# Editing a minibinder against dUTP diphosphatase from Candidatus Scalindua sp.

Target dUTP diphosphatase: MSLLKIRIRDCNALTREKYKEQIKNRDRMDAGFDLYLPDTHIVKKLTTSHTLDHKVQIEYFRNELEKAAPGLSAIRGLKPTPSYILMIPRSSISKTSLRLSNSIGLIDSGYRGNLMAKVDNLGSGKEVRMGTALFQLIVGENCDVQIVEELSESNRGSGGFGSTGNTL

Starting binder: DEIVAIDESTPRGRELFRMLMLASLYSGRAYELEVRQVPRAGRPPATIYEISQRDFEEARRVFRANQ

In silico complex, binder last:
Amino acid sequence: MSLLKIRIRDCNALTREKYKEQIKNRDRMDAGFDLYLPDTHIVKKLTTSHTLDHKVQIEYFRNELEKAAPGLSAIRGLKPTPSYILMIPRSSISKTSLRLSNSIGLIDSGYRGNLMAKVDNLGSGKEVRMGTALFQLIVGENCDVQIVEELSESNRGSGGFGSTGNTL
Amino acid sequence: DEIVAIDESTPRGRELFRMLMLASLYSGRAYELEVRQVPRAGRPPATIYEISQRDFEEARRVFRANQ
């Protein structure tokens, strides 16, 4: 059992409605949670490391309970544990010239910055329209998703992969 | 305090345990459970969770508020 908290208040109204619709229509067996771009991007031909900023922030929690040995009892804490999560391309990215620069985005449990994807364009100039979903979070089966106004504080801040605000 | 027993071998028990897991996730609170494995002849052990009535009622309230 897991919980994804997502803060979407920095997105436009259309993008926020897409998240609400996805959450409403989710199946418990859906292991991926789609991310929507709130802005249109122009990615010039053969550009490397172009930033796609989703303008959402997340927290991810797992909740597991260890069982006792047969015929015994044990006292356990049923407690949520903050967890890392992975961001991966959706299969639809294969129809584009865009590729995720680092293959897989690791989002540490303490990261509170915007979810950003750095992409390389292997072809001609590409327009990525507002509302497009090229990336997803691997939330796993039986994950609940809640839209929240604020996330908890973290001592890690929004620092990313060797730069300001990047999840990678 | 009074104790609520949740038998995971039953559909209702699985539903109640799911409620406890979600209530903990929603609130961020830990719930203390006694977890017992009760042997059964020719079957997997039954898992019984025991929680205080107070914590059970709080968890139920939290769960309902997040539906």

The structures and effects on binding described here are a prediction model's educated guesses, and none was measured.

(1) Y31L changed a residue in the binder's second strand whose backbone hydrogen-bonded to that of target L78. Binding-wise, the variant was predicted to be about unchanged, and the starting design remained the current lead. Leucine kept the backbone bond, which probably explains why the ring was dispensable. Binder E8 and Q37 lost some contacts at no evident cost.

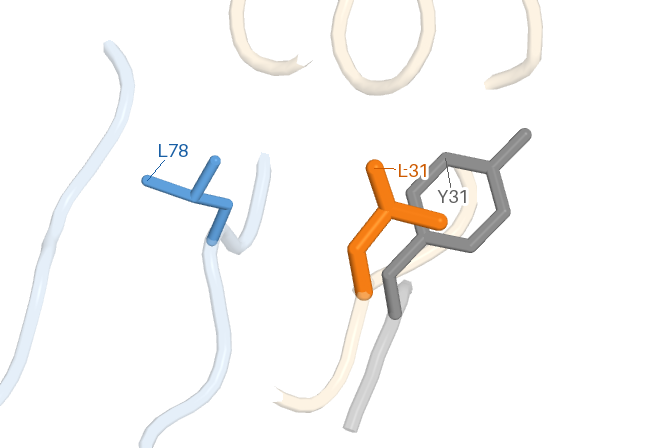
Y31L beside target L78, with the old side chain gray, the new one orange and target residues blue. Dashes in these pictures mark polar contacts in a single prediction; the text goes by what most predictions agree on, which may be fewer bonds.

(2) E8G removed a binder loop glutamate that formed a salt bridge with target K67. Binding held steady, per the model, and the edit was not kept. Glycine made no lasting contact, so the bridge apparently contributed little.

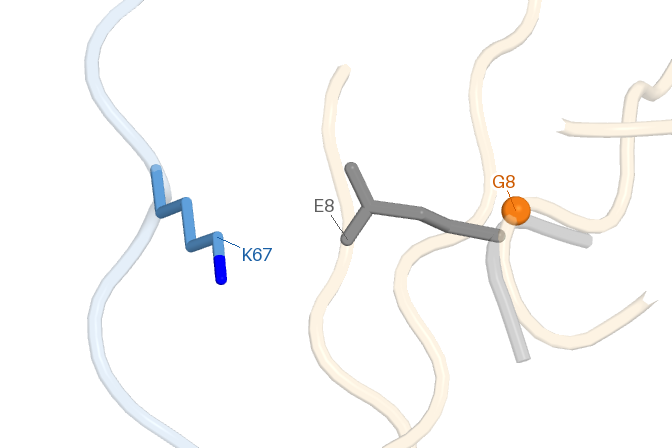
E8G beside target K67.

(3) A30T enlarged a loop residue, just before the binder's second strand, that rested against target K79. In this variant, predicted recognition of the target was better, and it became the current lead. Threonine reached target G77 as well as K79, and binder M21 settled against target N63. The branched side chain plausibly filled space that alanine had left open.

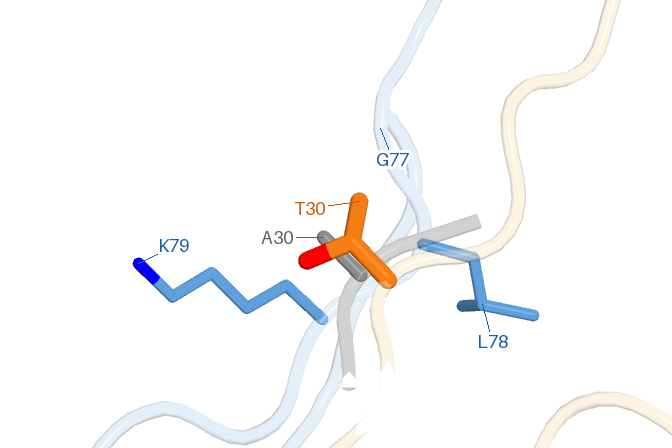
A30T with target G77, L78 and K79.

(4) E32F replaced a second-strand glutamate lying against target I75. Modeling suggested that the binder gained affinity, and this design, carrying A30T and E32F, became the current lead. Phenylalanine covered both I75 and G77 of the target. An isoleucine beside a glycine offers a nonpolar shelf, which likely suited a flat ring better than a carboxylate.

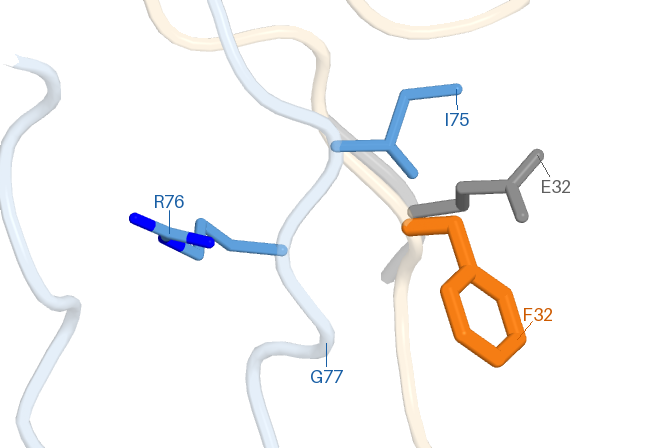
E32F with target I75, R76 and G77.

(5) V35D put a charge in the second strand, where valine touched target L65 and R76 and paired with the backbone of target A74. Predicted binding worsened sharply, and the edit was dropped. Aspartate kept the pairing, formed a salt bridge with target R76 and hydrogen-bonded to the backbone of target A68. However, the L65 contact went, as did binder Q37's backbone bonds to target G71 and L72. The new polar contacts apparently could not repay those losses.

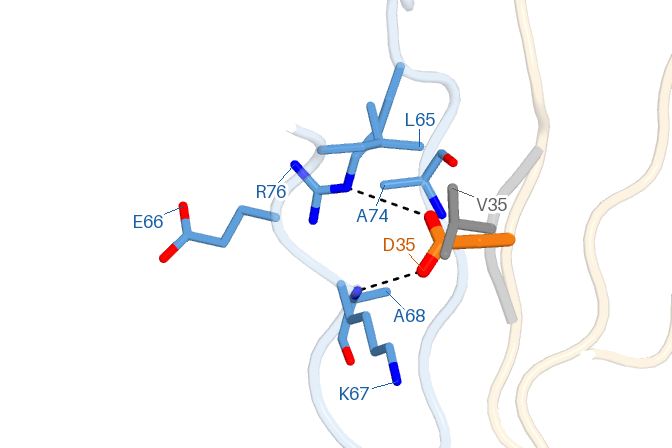
V35D with target L65, A68, A74, R76 and nearby residues.

(6) L22H altered a leucine in the binder's first helix that leaned on target M1. Binding-wise, the design was predicted to be badly impaired, so the current lead stood. Histidine instead met target D144 and hydrogen-bonded to it, while binder V35 lost target L65. Nonpolar contact with the methionine seemed worth more than the new bond.

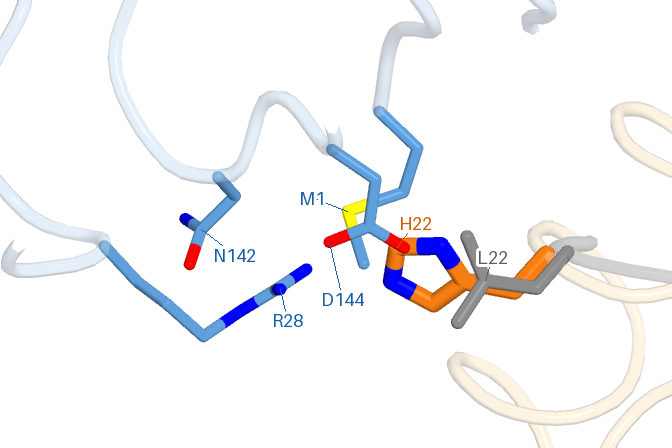
L22H with target M1, R28, N142 and D144.

(7) L33Y enlarged a second-strand leucine that lay against target L78 and paired with the backbone of target R76. Binding dropped steeply, per the model, and leucine stayed. Tyrosine kept the backbone bond and touched target R76, G77 and L78, but binder F17 and V35 both came away from target L65, and the binder's E8 salt bridge broke. The ring was probably too bulky to fit without disturbing its neighbors.

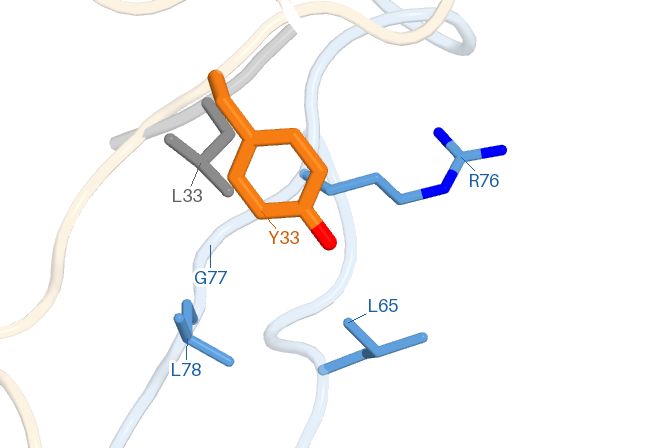
L33Y with target L65, R76, G77 and L78.

(8) L33E placed an acid at the same position, where leucine had met target L78. Predicted recognition of the target was far poorer, and the edit was discarded. The model could not place this binder reliably, leaving no contacts to interpret. Burying a charge beside a target leucine would plausibly be costly.

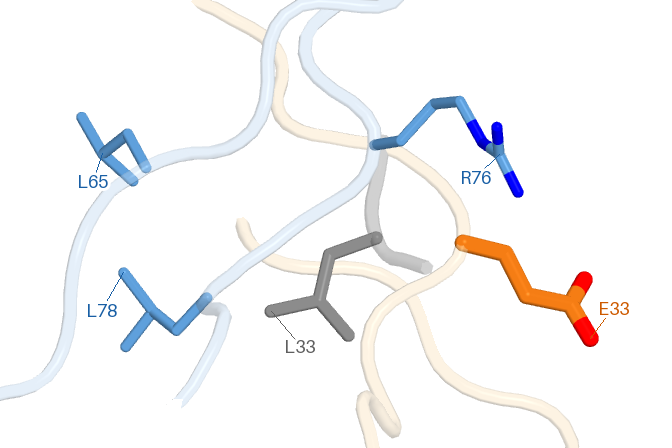
L33E with target L65, R76 and L78.

(9) L33D exchanged that leucine, next to target R76 and L78, for the shorter acid. Modeling suggested that the binder lost much of its affinity, and the current lead was unchanged. Again no dependable bound arrangement emerged. Together, the substitutions here pointed to a site needing a nonpolar side chain of about leucine's size.

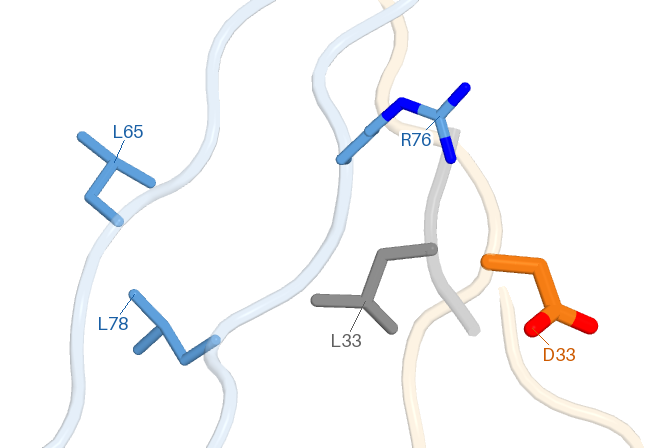
L33D with target L65, R76 and L78.

(10) R18E reversed the charge of a first-helix arginine that touched target M1 and sat near the likewise positive target R28. Predicted binding held, and the edit was not carried forward. Glutamate kept the M1 contact and formed a salt bridge with R28. Turning repulsion into attraction brought no clear gain, perhaps because water screened these charges.

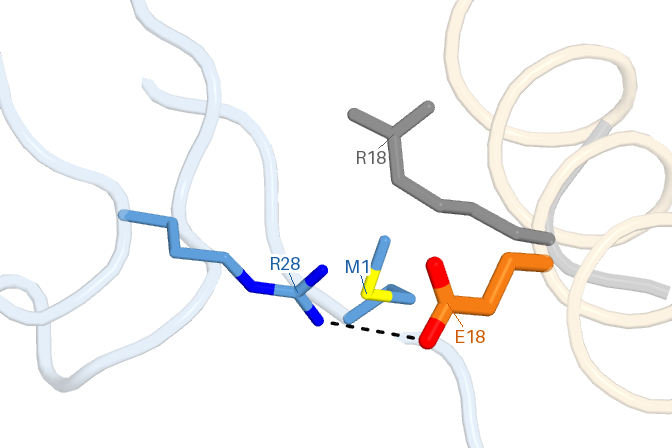
R18E with target M1 and R28.

(11) L20K changed a first-helix leucine that only grazed target L78. Binding-wise, the variant was predicted to be severely impaired, and it was set aside. The model found no trustworthy placement for it, which so slight a contact does not explain. The leucine may instead have supported the binder's own fold.

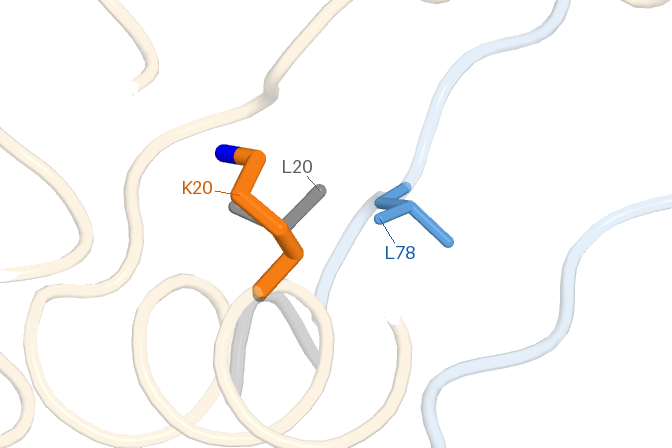
L20K beside target L78.

(12) Y26I replaced a first-helix tyrosine that lay against target L3, D144 and Q146 and hydrogen-bonded to D144. Binding dropped, per the model, and tyrosine was retained. Isoleucine found no stable contact, and binder L22, V35 and N66 lost their respective contacts with target M1, L65 and Q146. It presumably lacked both the reach and the hydroxyl needed to engage D144.

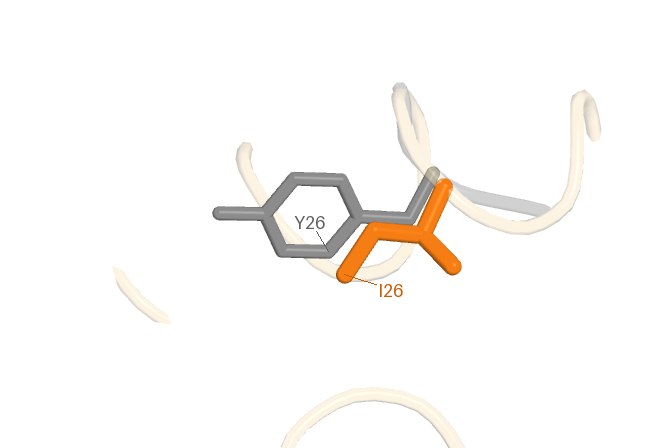
Y26I, with the old binder superimposed on the new pose.

(13) E8R reversed the charge of the loop glutamate that paired with target K67. In this variant, predicted recognition was poorer, and the current lead stayed. Arginine had no steady partner, binder F17 and V35 lost target L65, and binder E34 lost its packing against target S73. Since glycine had been tolerated in the starting design, a bulky positive group near K67 was a likelier cause than the missing bridge.

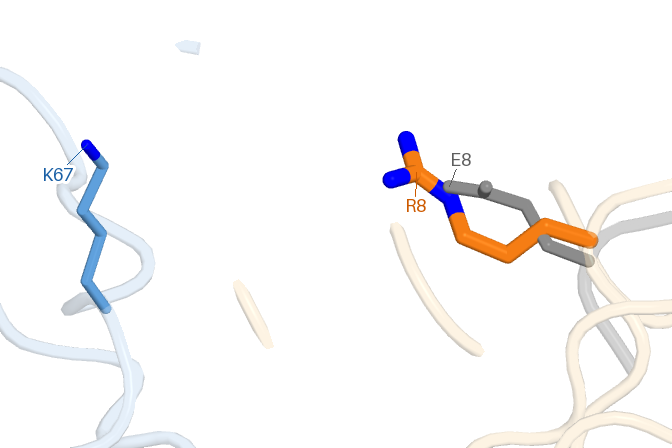
E8R beside target K67.

(14) Q37P altered a second-strand glutamine that lay along the target loop from K67 to P70 and made backbone bonds to target G71 and L72. Modeling suggested that the binder lost affinity, so the edit was not kept. Proline held none of these contacts, binder E34 let go of target S73, and the binder's E8 bridge broke. With no amide hydrogen and a constrained backbone, proline probably unzipped this end of the strand pairing.

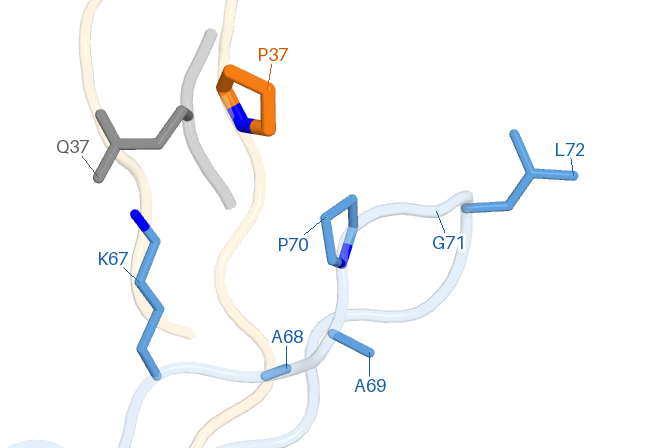
Q37P with target K67 through L72.

(15) Y26F removed only the hydroxyl from the tyrosine that bonded to target D144 and touched target L3 and Q146. Predicted binding worsened greatly, and the current lead stood. Phenylalanine merely brushed Q146, and contacts along the helix rearranged: binder F17 gained target M1 and L78, while binder M21 lost target L78 and its bond to target N63. The hydroxyl thus seemed to anchor the helix, although the contacts did not clearly explain why phenylalanine fared worse than isoleucine.

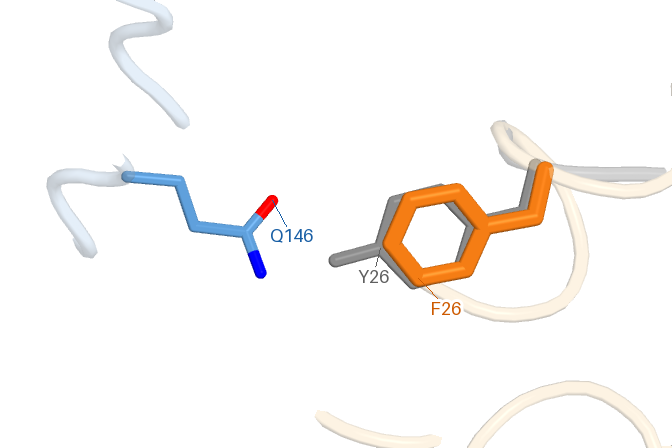
Y26F near target Q146, with the old binder superimposed on the new pose.

(16) M21Q replaced a first-helix methionine that touched target M1 and L78 and made a backbone hydrogen bond with target N63. Binding-wise, the variant was predicted to be improved, and it became the current lead. Glutamine kept those contacts and also nestled against N63, while binder F17 gained target L78. An amide of similar length may have better suited a spot bordered by both nonpolar residues and an asparagine.

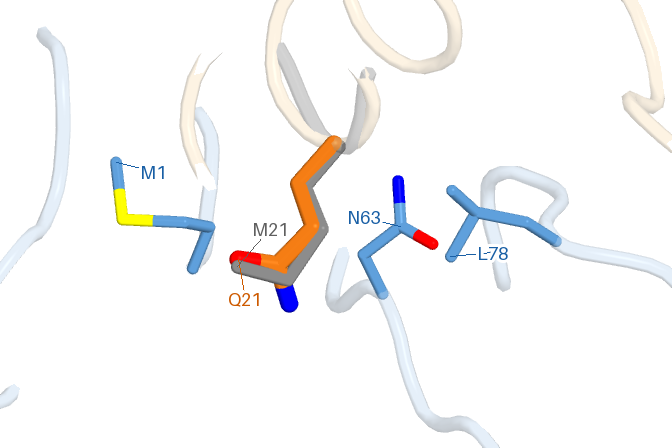
M21Q with target M1, N63 and L78.

The best design overall carried A30T, E32F and M21Q, and was predicted to bind far better than the start, with a confidently modeled interface.

Final binder: DEIVAIDESTPRGRELFRMLQLASLYSGRTYFLEVRQVPRAGRPPATIYEISQRDFEEARRVFRANQ

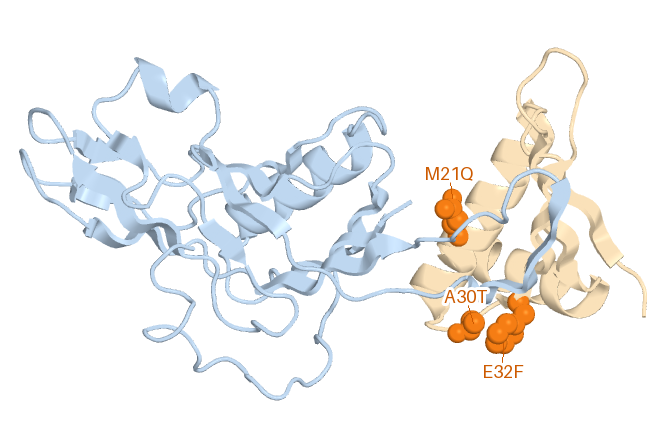
The final complex, with the target pale blue, the binder pale orange and the side chains changed by M21Q, A30T and E32F as orange spheres.

The predictions favored a binder whose second strand, from Y31 to Q37, paired with the target backbone between G71 and L78. In and beside that strand, they preferred threonine to alanine at 30, an aromatic ring at 32 over target I75 and G77, and moderately sized nonpolar side chains at 33 and 35, against target L78 and L65. On the binder's first helix, they favored leucines at 20 and 22, glutamine at 21 beside target N63, and tyrosine at 26 with its hydroxyl available to target D144.

They disfavored acids at binder positions 33 and 35, tyrosine at 33, lysine at 20, histidine at 22, proline at 37 and arginine at 8. Salt bridges to target K67 and R28 counted for little. The predicted gains came with added packing that left the strand pairing and the Y26 hydrogen bond intact.